# Side-chain substitutions in an antibody Fv against a pyridoxamine 5'-phosphate oxidase domain protein

The target was the pyridoxamine 5'-phosphate oxidase N-terminal domain-containing protein from Planctomycetota.

Target sequence: MHDSTTDVLRALLVERSVATLATLHEGRPAASMIPFAVHVSDGAPVLVTHVSSLAAHTRDMIASPEVCLLVTAAESPGQMPQSLARVSLPAVATFVPPDHPDHAPLKATYLAKFPDAADLFMLGDFSIVALTPTSARLVAGFARAHTLPPTALADALAQAHPRRPLP

Starting Fv, with heavy (HC) and light (LC) chains each numbered sequentially: VH: EVTLKESGPALVKPTQTLTLTCTFSGFDLSAALINVGWIRQPPGKALEWLANIRGDGSKYYNPSLKNRLTISKDTSKNQVVLTMTNMDPVDTATYYCARGYLPVINVWGQGTMVTVSS VL: DIQMTQSPSSLSASVGDRVTITCLASEDIYANLAWYQQKPGKAPKLLIYAAQWLQSGVPSRFSGSGSGTDYTLTISSLQPEDFATYYCQQYYSKLYTFGGGTKVEIK

Computed backbone of the complex, before any changes:
Amino acid sequence: MHDSTTDVLRALLVERSVATLATLHEGRPAASMIPFAVHVSDGAPVLVTHVSSLAAHTRDMIASPEVCLLVTAAESPGQMPQSLARVSLPAVATFVPPDHPDHAPLKATYLAKFPDAADLFMLGDFSIVALTPTSARLVAGFARAHTLPPTALADALAQAHPRRPLP
Amino acid sequence: EVTLKESGPALVKPTQTLTLTCTFSGFDLSAALINVGWIRQPPGKALEWLANIRGDGSKYYNPSLKNRLTISKDTSKNQVVLTMTNMDPVDTATYYCARGYLPVINVWGQGTMVTVSS
Amino acid sequence: DIQMTQSPSSLSASVGDRVTITCLASEDIYANLAWYQQKPGKAPKLLIYAAQWLQSGVPSRFSGSGSGTDYTLTISSLQPEDFATYYCQQYYSKLYTFGGGTKVEIK
Repeated sequence: MHDSTTDVLRALLVERSVATLATLHEGRPAASMIPFAVHVSDGAPVLVTHVSSLAAHTRDMIASPEVCLLVTAAESPGQMPQSLARVSLPAVATFVPPDHPDHAPLKATYLAKFPDAADLFMLGDFSIVALTPTSARLVAGFARAHTLPPTALADALAQAHPRRPLP
Repeated sequence: EVTLKESGPALVKPTQTLTLTCTFSGFDLSAALINVGWIRQPPGKALEWLANIRGDGSKYYNPSLKNRLTISKDTSKNQVVLTMTNMDPVDTATYYCARGYLPVINVWGQGTMVTVSS
Repeated sequence: DIQMTQSPSSLSASVGDRVTITCLASEDIYANLAWYQQKPGKAPKLLIYAAQWLQSGVPSRFSGSGSGTDYTLTISSLQPEDFATYYCQQYYSKLYTFGGGTKVEIK
């Protein structure tokens, strides 16, 4: 994958705080919003969210863990809508209870991006959900669509230090 | 291309200690969300989980066998070691090493048969 | 400790049959459930995780369903290579547990 596509994907994953979450509600499509952070373990990406048992999307994911996330760039005035960068991530939801060993590293990733959310972990009705992407459909701009494996997300996050010649 | 391979004795006498080694490749056991575990299967019987060791070094054991089991890792050799004390003929089984990611066991070794008999 | 009760323990079926295997957890496991296939003399192979998600390379005739405590593996049209033993396993708890297995035999 070339640098410009990777840069767009990295910007979406790092700079955006929210995703549209698509779930199945009683067999029908439903959409909602979630905050997300990205955890990478051994080159494999996982998106982390923290959801309330009071939210319909939480019950939807319990009943059917097949979901899709959409992350979009910020809109600018005058921008052609079809040029807006975005990535669609079909994913599998896994609930991770507080006493499970995976909880602590996922919580750490989430709080690194959202430090003000720490108090929500004291509430008994919130759960960590790991969203494991199965593919990625990136539109980097007008007519610049790519279908990517999940490893592309990990690669985009790893591409952080170009060599620079000294002045 | 994740691989795991079990090695150890095929025959152990009652009361002896069994030591099994899992040699792995294609992943880093220091990474979060990664674990390696041991599962056994007596001939013709169901799978039984024994122990896991995680990337951070934490360890979890089947409670019914906890007093007999020790799991450790040597990251310099890409190895996980299981020790099981006081072996008995009922412990005759195929022993599998397996890797979990986001606790799903997704790669298994080929297994090694251990017979416990005089 | 979460107990997994799998049924039936064995069944006989013909090629082309629809086969259904059930797994009951002693408490909610929030779809943290995997299904494995094991052929004689071989290691288990992951078929399904998250109760319904097919692992890469698994044929579409395999499907999983269920939630809460009740889970089902279905083979829609049994093939000769599907005669094997099937296991469910919960991974909601840090202490994994397997079902007792279901042996699928040729009629």

All structures and binding changes here were computed predictions, with nothing measured at the bench.

## Candidate 1: HC L102->D and LC Y91->W

HC L102, in CDR-H3, rested against target V46 and A130, while LC Y91, in CDR-L3, only grazed target T94 and H100. The predicted binding outlook for the pair was strongly negative. No reliable complex emerged. Burying a carboxylate against nonpolar side chains was a likely cost, though the bulkier tryptophan could also have contributed.

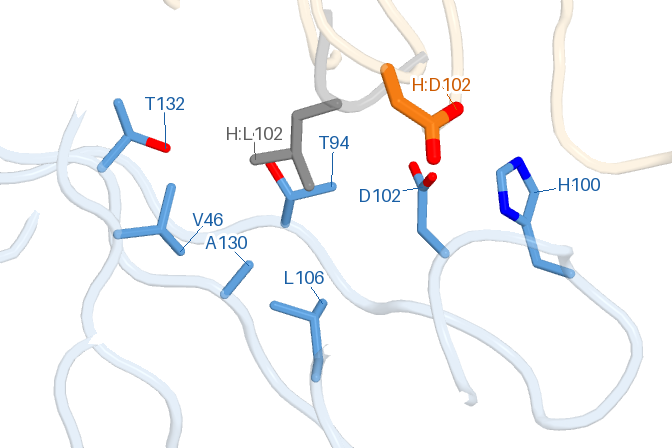
HC L102->D overlaid on the earlier pose, with the old side chain gray, the new one orange, and target residues including V46 and A130 blue. Only one of the repeated predictions is pictured each time, with dashes for its possible hydrogen bonds; only those that persist from model to model count as bonds in the text.

## Candidate 2: HC R54->H and LC Q52->V

HC R54, in CDR-H2, lay against target P101 and formed a salt bridge with target D102. LC Q52, in CDR-L2, touched target P65. With these substitutions, the binder was expected to bind far less tightly. Its placement became uncertain. A shorter, mostly neutral histidine may have given up the salt bridge without compensation, but the valine's effect was not separated.

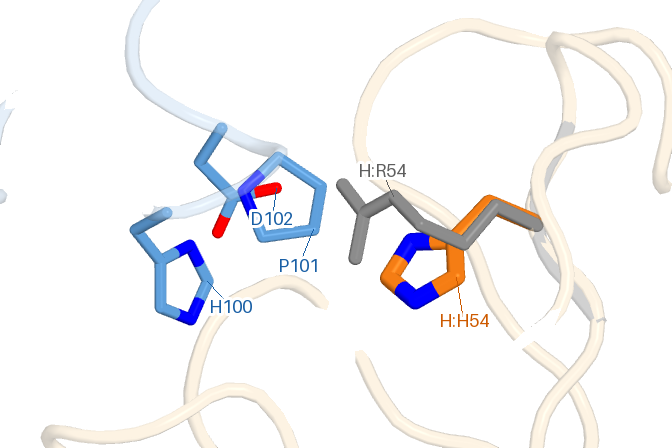
HC R54->H overlaid on the earlier pose, beside target H100, P101 and D102.

## Candidate 3: HC A31->N and HC Y101->M

HC A31, in CDR-H1, touched target D42, and HC Y101, in CDR-H3, covered target A44 and V46. Predicted affinity was severely compromised. There was no dependable pose to explain why, and neither substitution could be blamed individually.

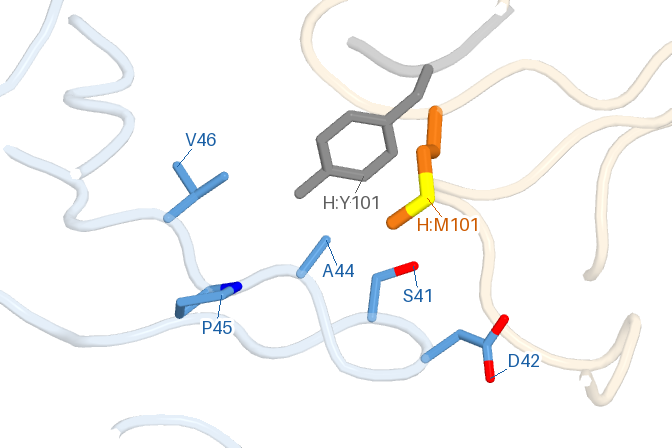
HC Y101->M near target A44, P45 and V46.

## Candidate 4: HC R54->W

This substitution removed the arginine that met target P101 and paired with target D102. Modelled binding afterward was much weaker. The Fv found no convincing orientation, suggesting that in this background an indole could not make up for the lost charge pair.

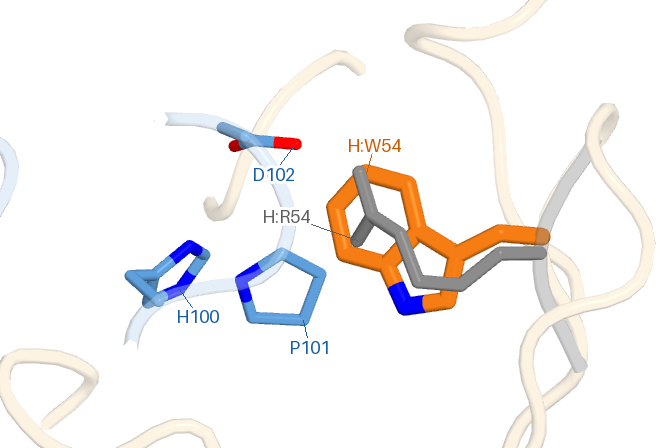
HC R54->W superimposed on the earlier pose, with target H100, P101 and D102.

## Candidate 5: HC D28->G and HC Y101->M

HC D28, in CDR-H1, made a backbone hydrogen bond to target D42, and HC Y101 sat on target A44 and V46. The variant was predicted to perform far worse than the best design so far. Its contacts could not be assigned. Methionine had now appeared in two poor candidates, which made it a suspect, but glycine could also have loosened CDR-H1.

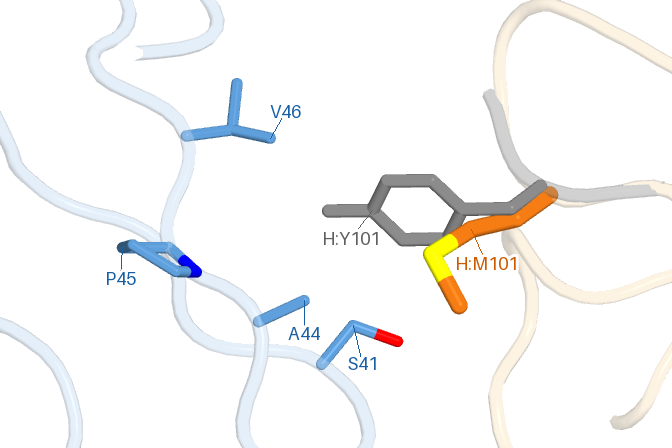
HC Y101->M overlaid on the earlier pose, near target S41, A44, P45 and V46.

## Candidate 6: LC N32->L

LC N32, in CDR-L1, hydrogen-bonded to the backbone of target F95. In the prediction, the binder bearing leucine fell far short of the best design so far. No trustworthy pose remained. Leucine is close to asparagine in size, but its side chain cannot hydrogen-bond, so it probably left a target backbone group without a partner.

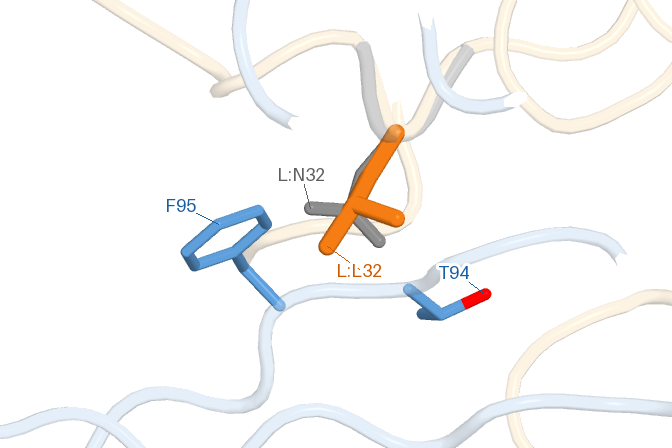
LC N32->L placed on the earlier pose, beside target T94 and F95.

## Candidate 7: HC L102->T

Here the leucine against target V46 and A130 was changed alone. The computed binding outlook was strongly negative. The complex was again poorly defined. Threonine is shorter, beta-branched and partly polar, so it probably could not fill this hydrophobic site, a reading that also fit the aspartate in candidate 1.

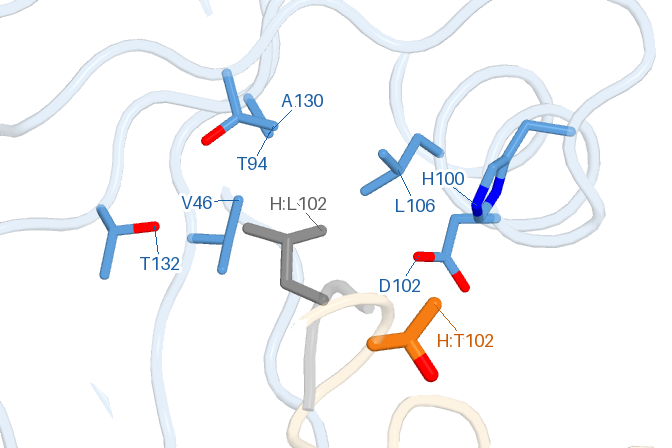
HC L102->T overlaid on the earlier pose, among target residues including V46, L106 and A130.

## Candidate 8: HC Y60->R

HC Y60, in CDR-H2, leaned on target P101. With arginine there, the binder was expected to bind much less tightly. No clear binding mode was found. Aromatic faces pair well with proline rings, and a flexible, charged side chain was presumably a poor replacement.

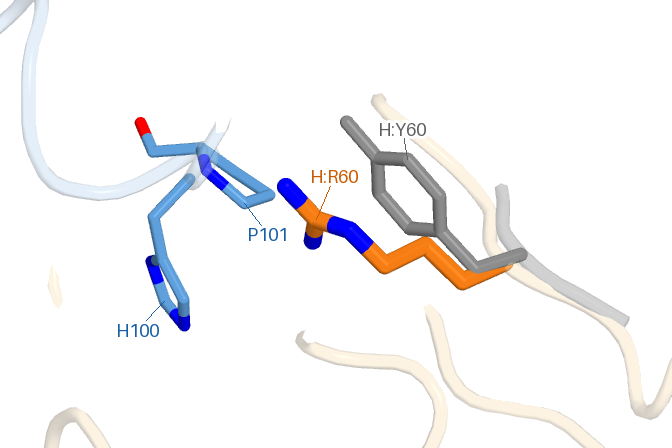
HC Y60->R superimposed on the earlier pose, next to target H100 and P101.

## Candidate 9: HC D28->N and HC A32->S

In CDR-H1 of the still unchanged starting design, HC D28 made a backbone hydrogen bond to target D42. HC A32 made one to target S41 and touched target P105. Predicted affinity improved, and both substitutions were carried forward.

Those contacts persisted, and HC S32 added a hydrogen bond to target H39. Asparagine also removed a negative charge near target D42. Either effect could have produced the gain.

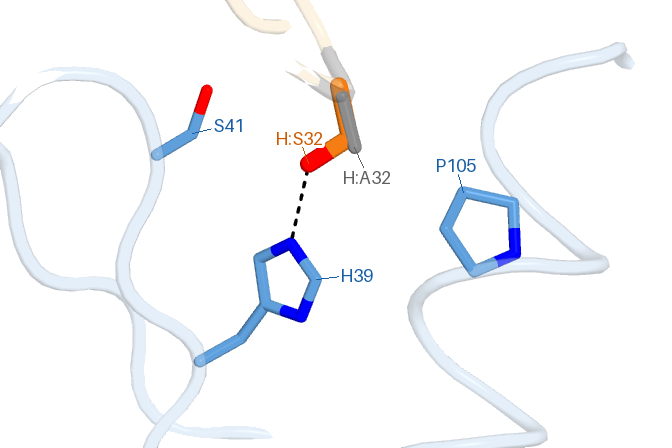
HC A32->S with target H39, S41 and P105.

## Candidate 10: LC Y49->V and LC S93->E

In the best design so far, framework residue LC Y49 only brushed target V92, and LC S93, in CDR-L3, scarcely reached target H100. Binding after the substitutions was predicted to be far weaker. No reliable pose was obtained, and such marginal contacts did not explain so large a loss.

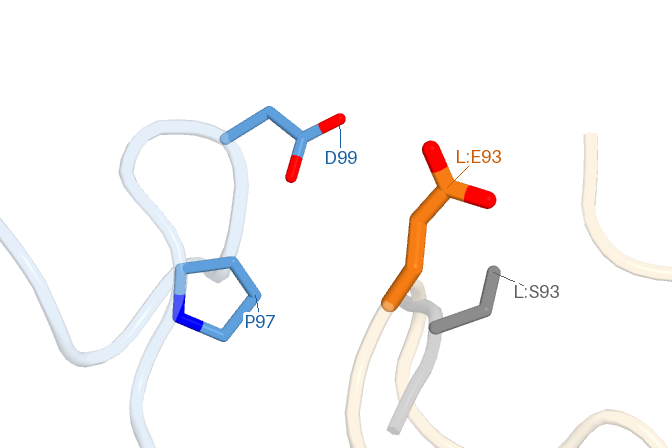
LC S93->E near target P97 and D99.

## Candidate 11: LC W53->V

LC W53, in CDR-L2, spread across target E66, V92 and T134. The valine variant was predicted to perform better than the best design so far, and it was kept.

LC V53 still touched target E66 and V92 but no longer reached T134, and HC S32 lost its contact with target P105. The contacts did not account for the gain, though a compact side chain may have fitted this surface more easily.

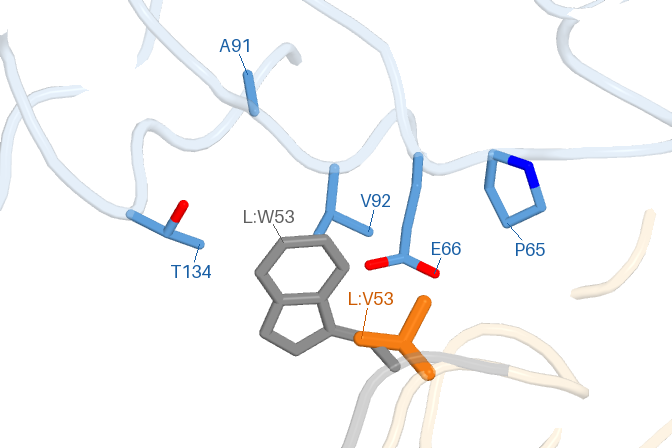
LC W53->V among target residues including E66, V92 and T134.

## Candidate 12: HC S32->H and HC R54->W

HC S32 hydrogen-bonded to target H39, while HC R54 still met target P101 and formed its salt bridge with target D102. In the prediction, the binder bearing both substitutions greatly outperformed the best design so far, and both were carried forward.

HC H32 nestled against target H39 and P105 and made a backbone hydrogen bond to target S41. HC W54 lay across target H100, P101 and D102. Elsewhere, HC P103 gained contact with target H100, and HC Y101 lost a hydrogen bond to the backbone of target A44.

Broader ring packing plausibly outweighed the lost polar bonds. Yet the same tryptophan had fared very badly in candidate 4, so its value apparently depended on HC position 32 or on the other substitutions accumulated since.

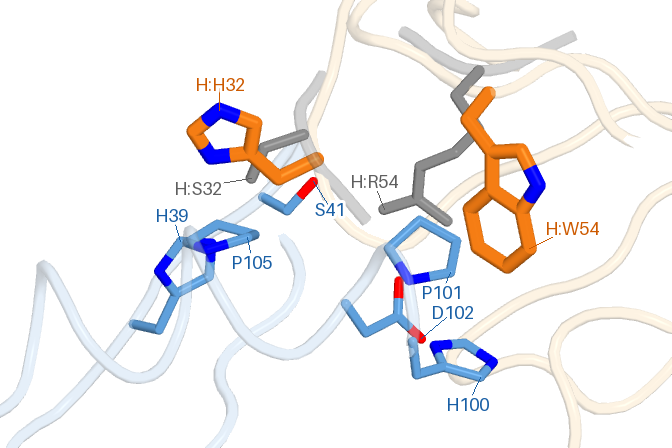
HC R54->W and HC S32->H with target H39, S41, H100, P101, D102 and P105.

## Candidate 13: HC A31->S and HC H32->S

HC A31 touched target D42, and HC H32 contacted target H39, S41 and P105. The predicted binding outlook was neutral, and neither substitution was kept.

HC S31 still met target D42, while HC S32 hydrogen-bonded to target H39 and retained the other contacts. HC W54 therefore did not appear to need histidine specifically. This hinted that tryptophan supplied much of the previous gain, although the added change at HC position 31 prevented a clean comparison.

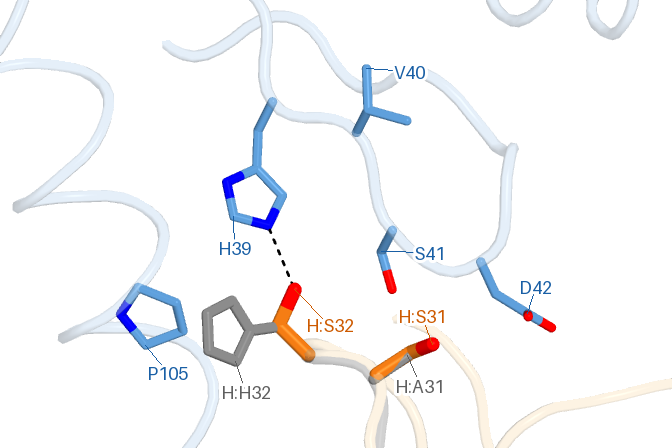
HC H32->S and HC A31->S near target H39, S41, D42 and P105.

## Candidate 14: HC Y101->V and HC P103->Y

In CDR-H3, HC Y101 now rested on target A44, and HC P103 on target H100. With both replaced, the binder was expected to bind far less tightly.

HC Y103 hydrogen-bonded to target H100 and pressed against both it and target D102. However, HC V101 made no consistent contact, and HC L102 came away from target V46. Losing the proline's rigidity, adding a beta-branched valine, or both may have shifted the leucine between them.

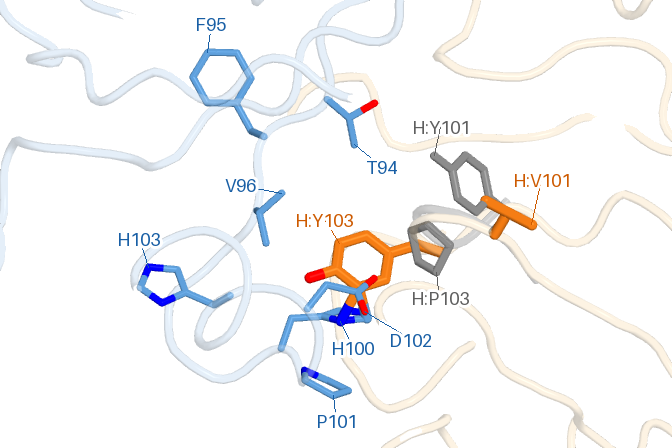
HC P103->Y and HC Y101->V with target residues including H100, P101 and D102.

## Candidate 15: HC Y101->L

This time the tyrosine touching target A44 was replaced alone. Predicted affinity was essentially unaltered, and tyrosine stayed.

HC L101 had no lasting contact with the target, so the ring seemed dispensable in this background. The losses with methionine and valine might have reflected their shapes, their partner substitutions or, for methionine, the earlier background.

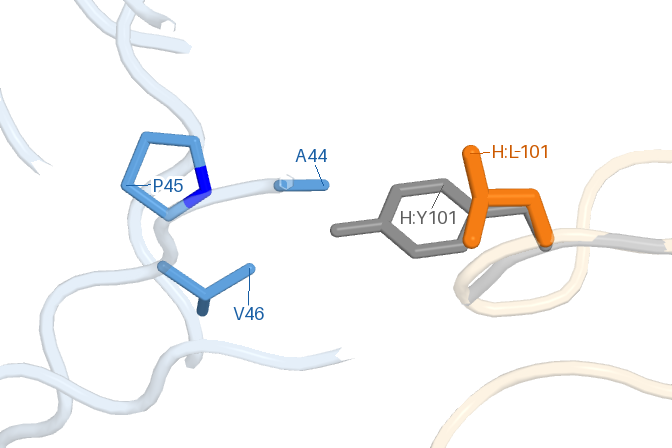
HC Y101->L beside target A44, P45 and V46.

## Candidate 16: LC Q52->K and LC Y92->T

LC Q52 touched target P65 and hydrogen-bonded to the backbone of target A63. LC Y92, in CDR-L3, lay on target P97. Modelled binding after the substitutions was weaker, so they were dropped.

Both new residues kept those contacts, but LC Y30 lost its hold on target I62. Threonine may have covered the proline less well, or either change may have nudged the light chain loops.

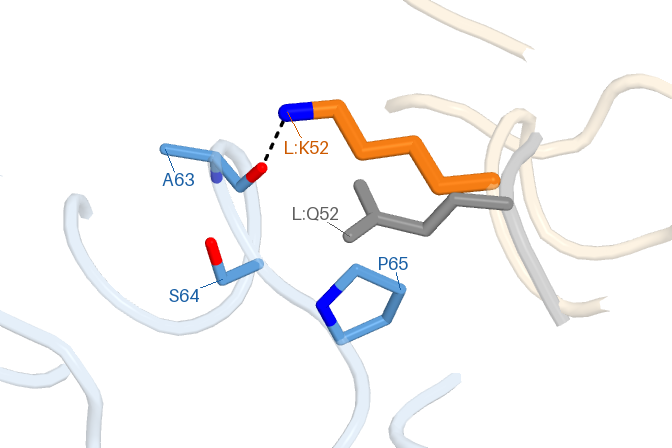
LC Q52->K with target A63, S64 and P65.

## Candidate 17: HC A31->E and HC Y60->F

HC A31 sat against target D42, and HC Y60 against target P101. The variant was predicted to perform on par with the best design so far and was not adopted.

HC F60 preserved the proline contact, suggesting that the ring mattered more than the hydroxyl. HC E31 touched target D42 and hydrogen-bonded to its backbone, but brought like charges together. HC R99 gained a salt bridge to target D42, while the hydrogen bonds from HC N28 to target D42 and from LC Q52 to target A63 disappeared. Gains and losses may have cancelled.

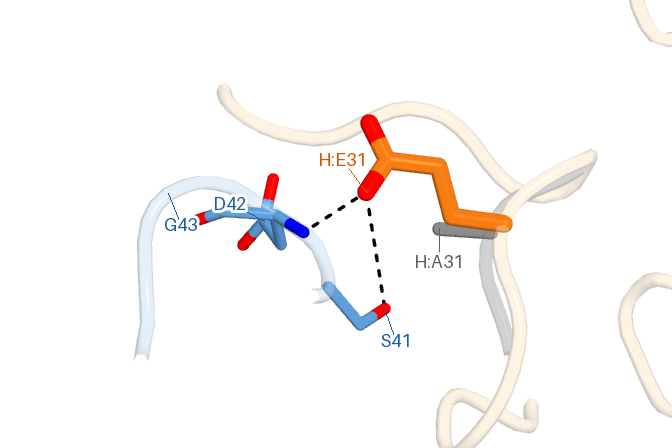
HC A31->E near target S41, D42 and G43.

## The resulting design

Candidate 12 was the best overall and was predicted to bind far better than the start. It carried HC D28->N, HC A32->H, HC R54->W and LC W53->V.

Its sequence: VH: EVTLKESGPALVKPTQTLTLTCTFSGFNLSAHLINVGWIRQPPGKALEWLANIWGDGSKYYNPSLKNRLTISKDTSKNQVVLTMTNMDPVDTATYYCARGYLPVINVWGQGTMVTVSS VL: DIQMTQSPSSLSASVGDRVTITCLASEDIYANLAWYQQKPGKAPKLLIYAAQVLQSGVPSRFSGSGSGTDYTLTISSLQPEDFATYYCQQYYSKLYTFGGGTKVEIK

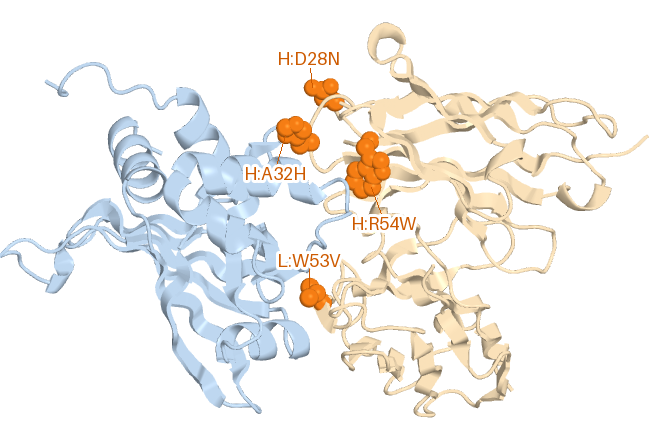
The whole final complex, with the target pale blue, the binder pale orange, and side chains that differ from the start as orange spheres.

## What this target wants from a binder

The predictions favored three anchors, each supported by a single substitution: hydrophobic HC L102 against target V46 and A130, hydrogen-bonding LC N32 at the backbone of target F95, and an aromatic ring at HC position 60 against target P101. HC L33 also sat among target H39, S41, D102 and L106, but was never varied.

Around these, they favored a compact valine at LC position 53 and, as a set, neutral HC N28, histidine or serine at HC position 32 facing target H39, and HC W54 over target H100 to D102. That tryptophan was favored only in the later background. HC position 31 accepted serine or glutamate in paired changes, and HC position 101 accepted leucine.

The predictions argued against short polar or charged residues at HC position 102, leucine at LC position 32 and arginine at HC position 60. Less certainly, since they were changed only in pairs, HC P103 and the LC tyrosines at 49, 91 and 92 looked best left alone.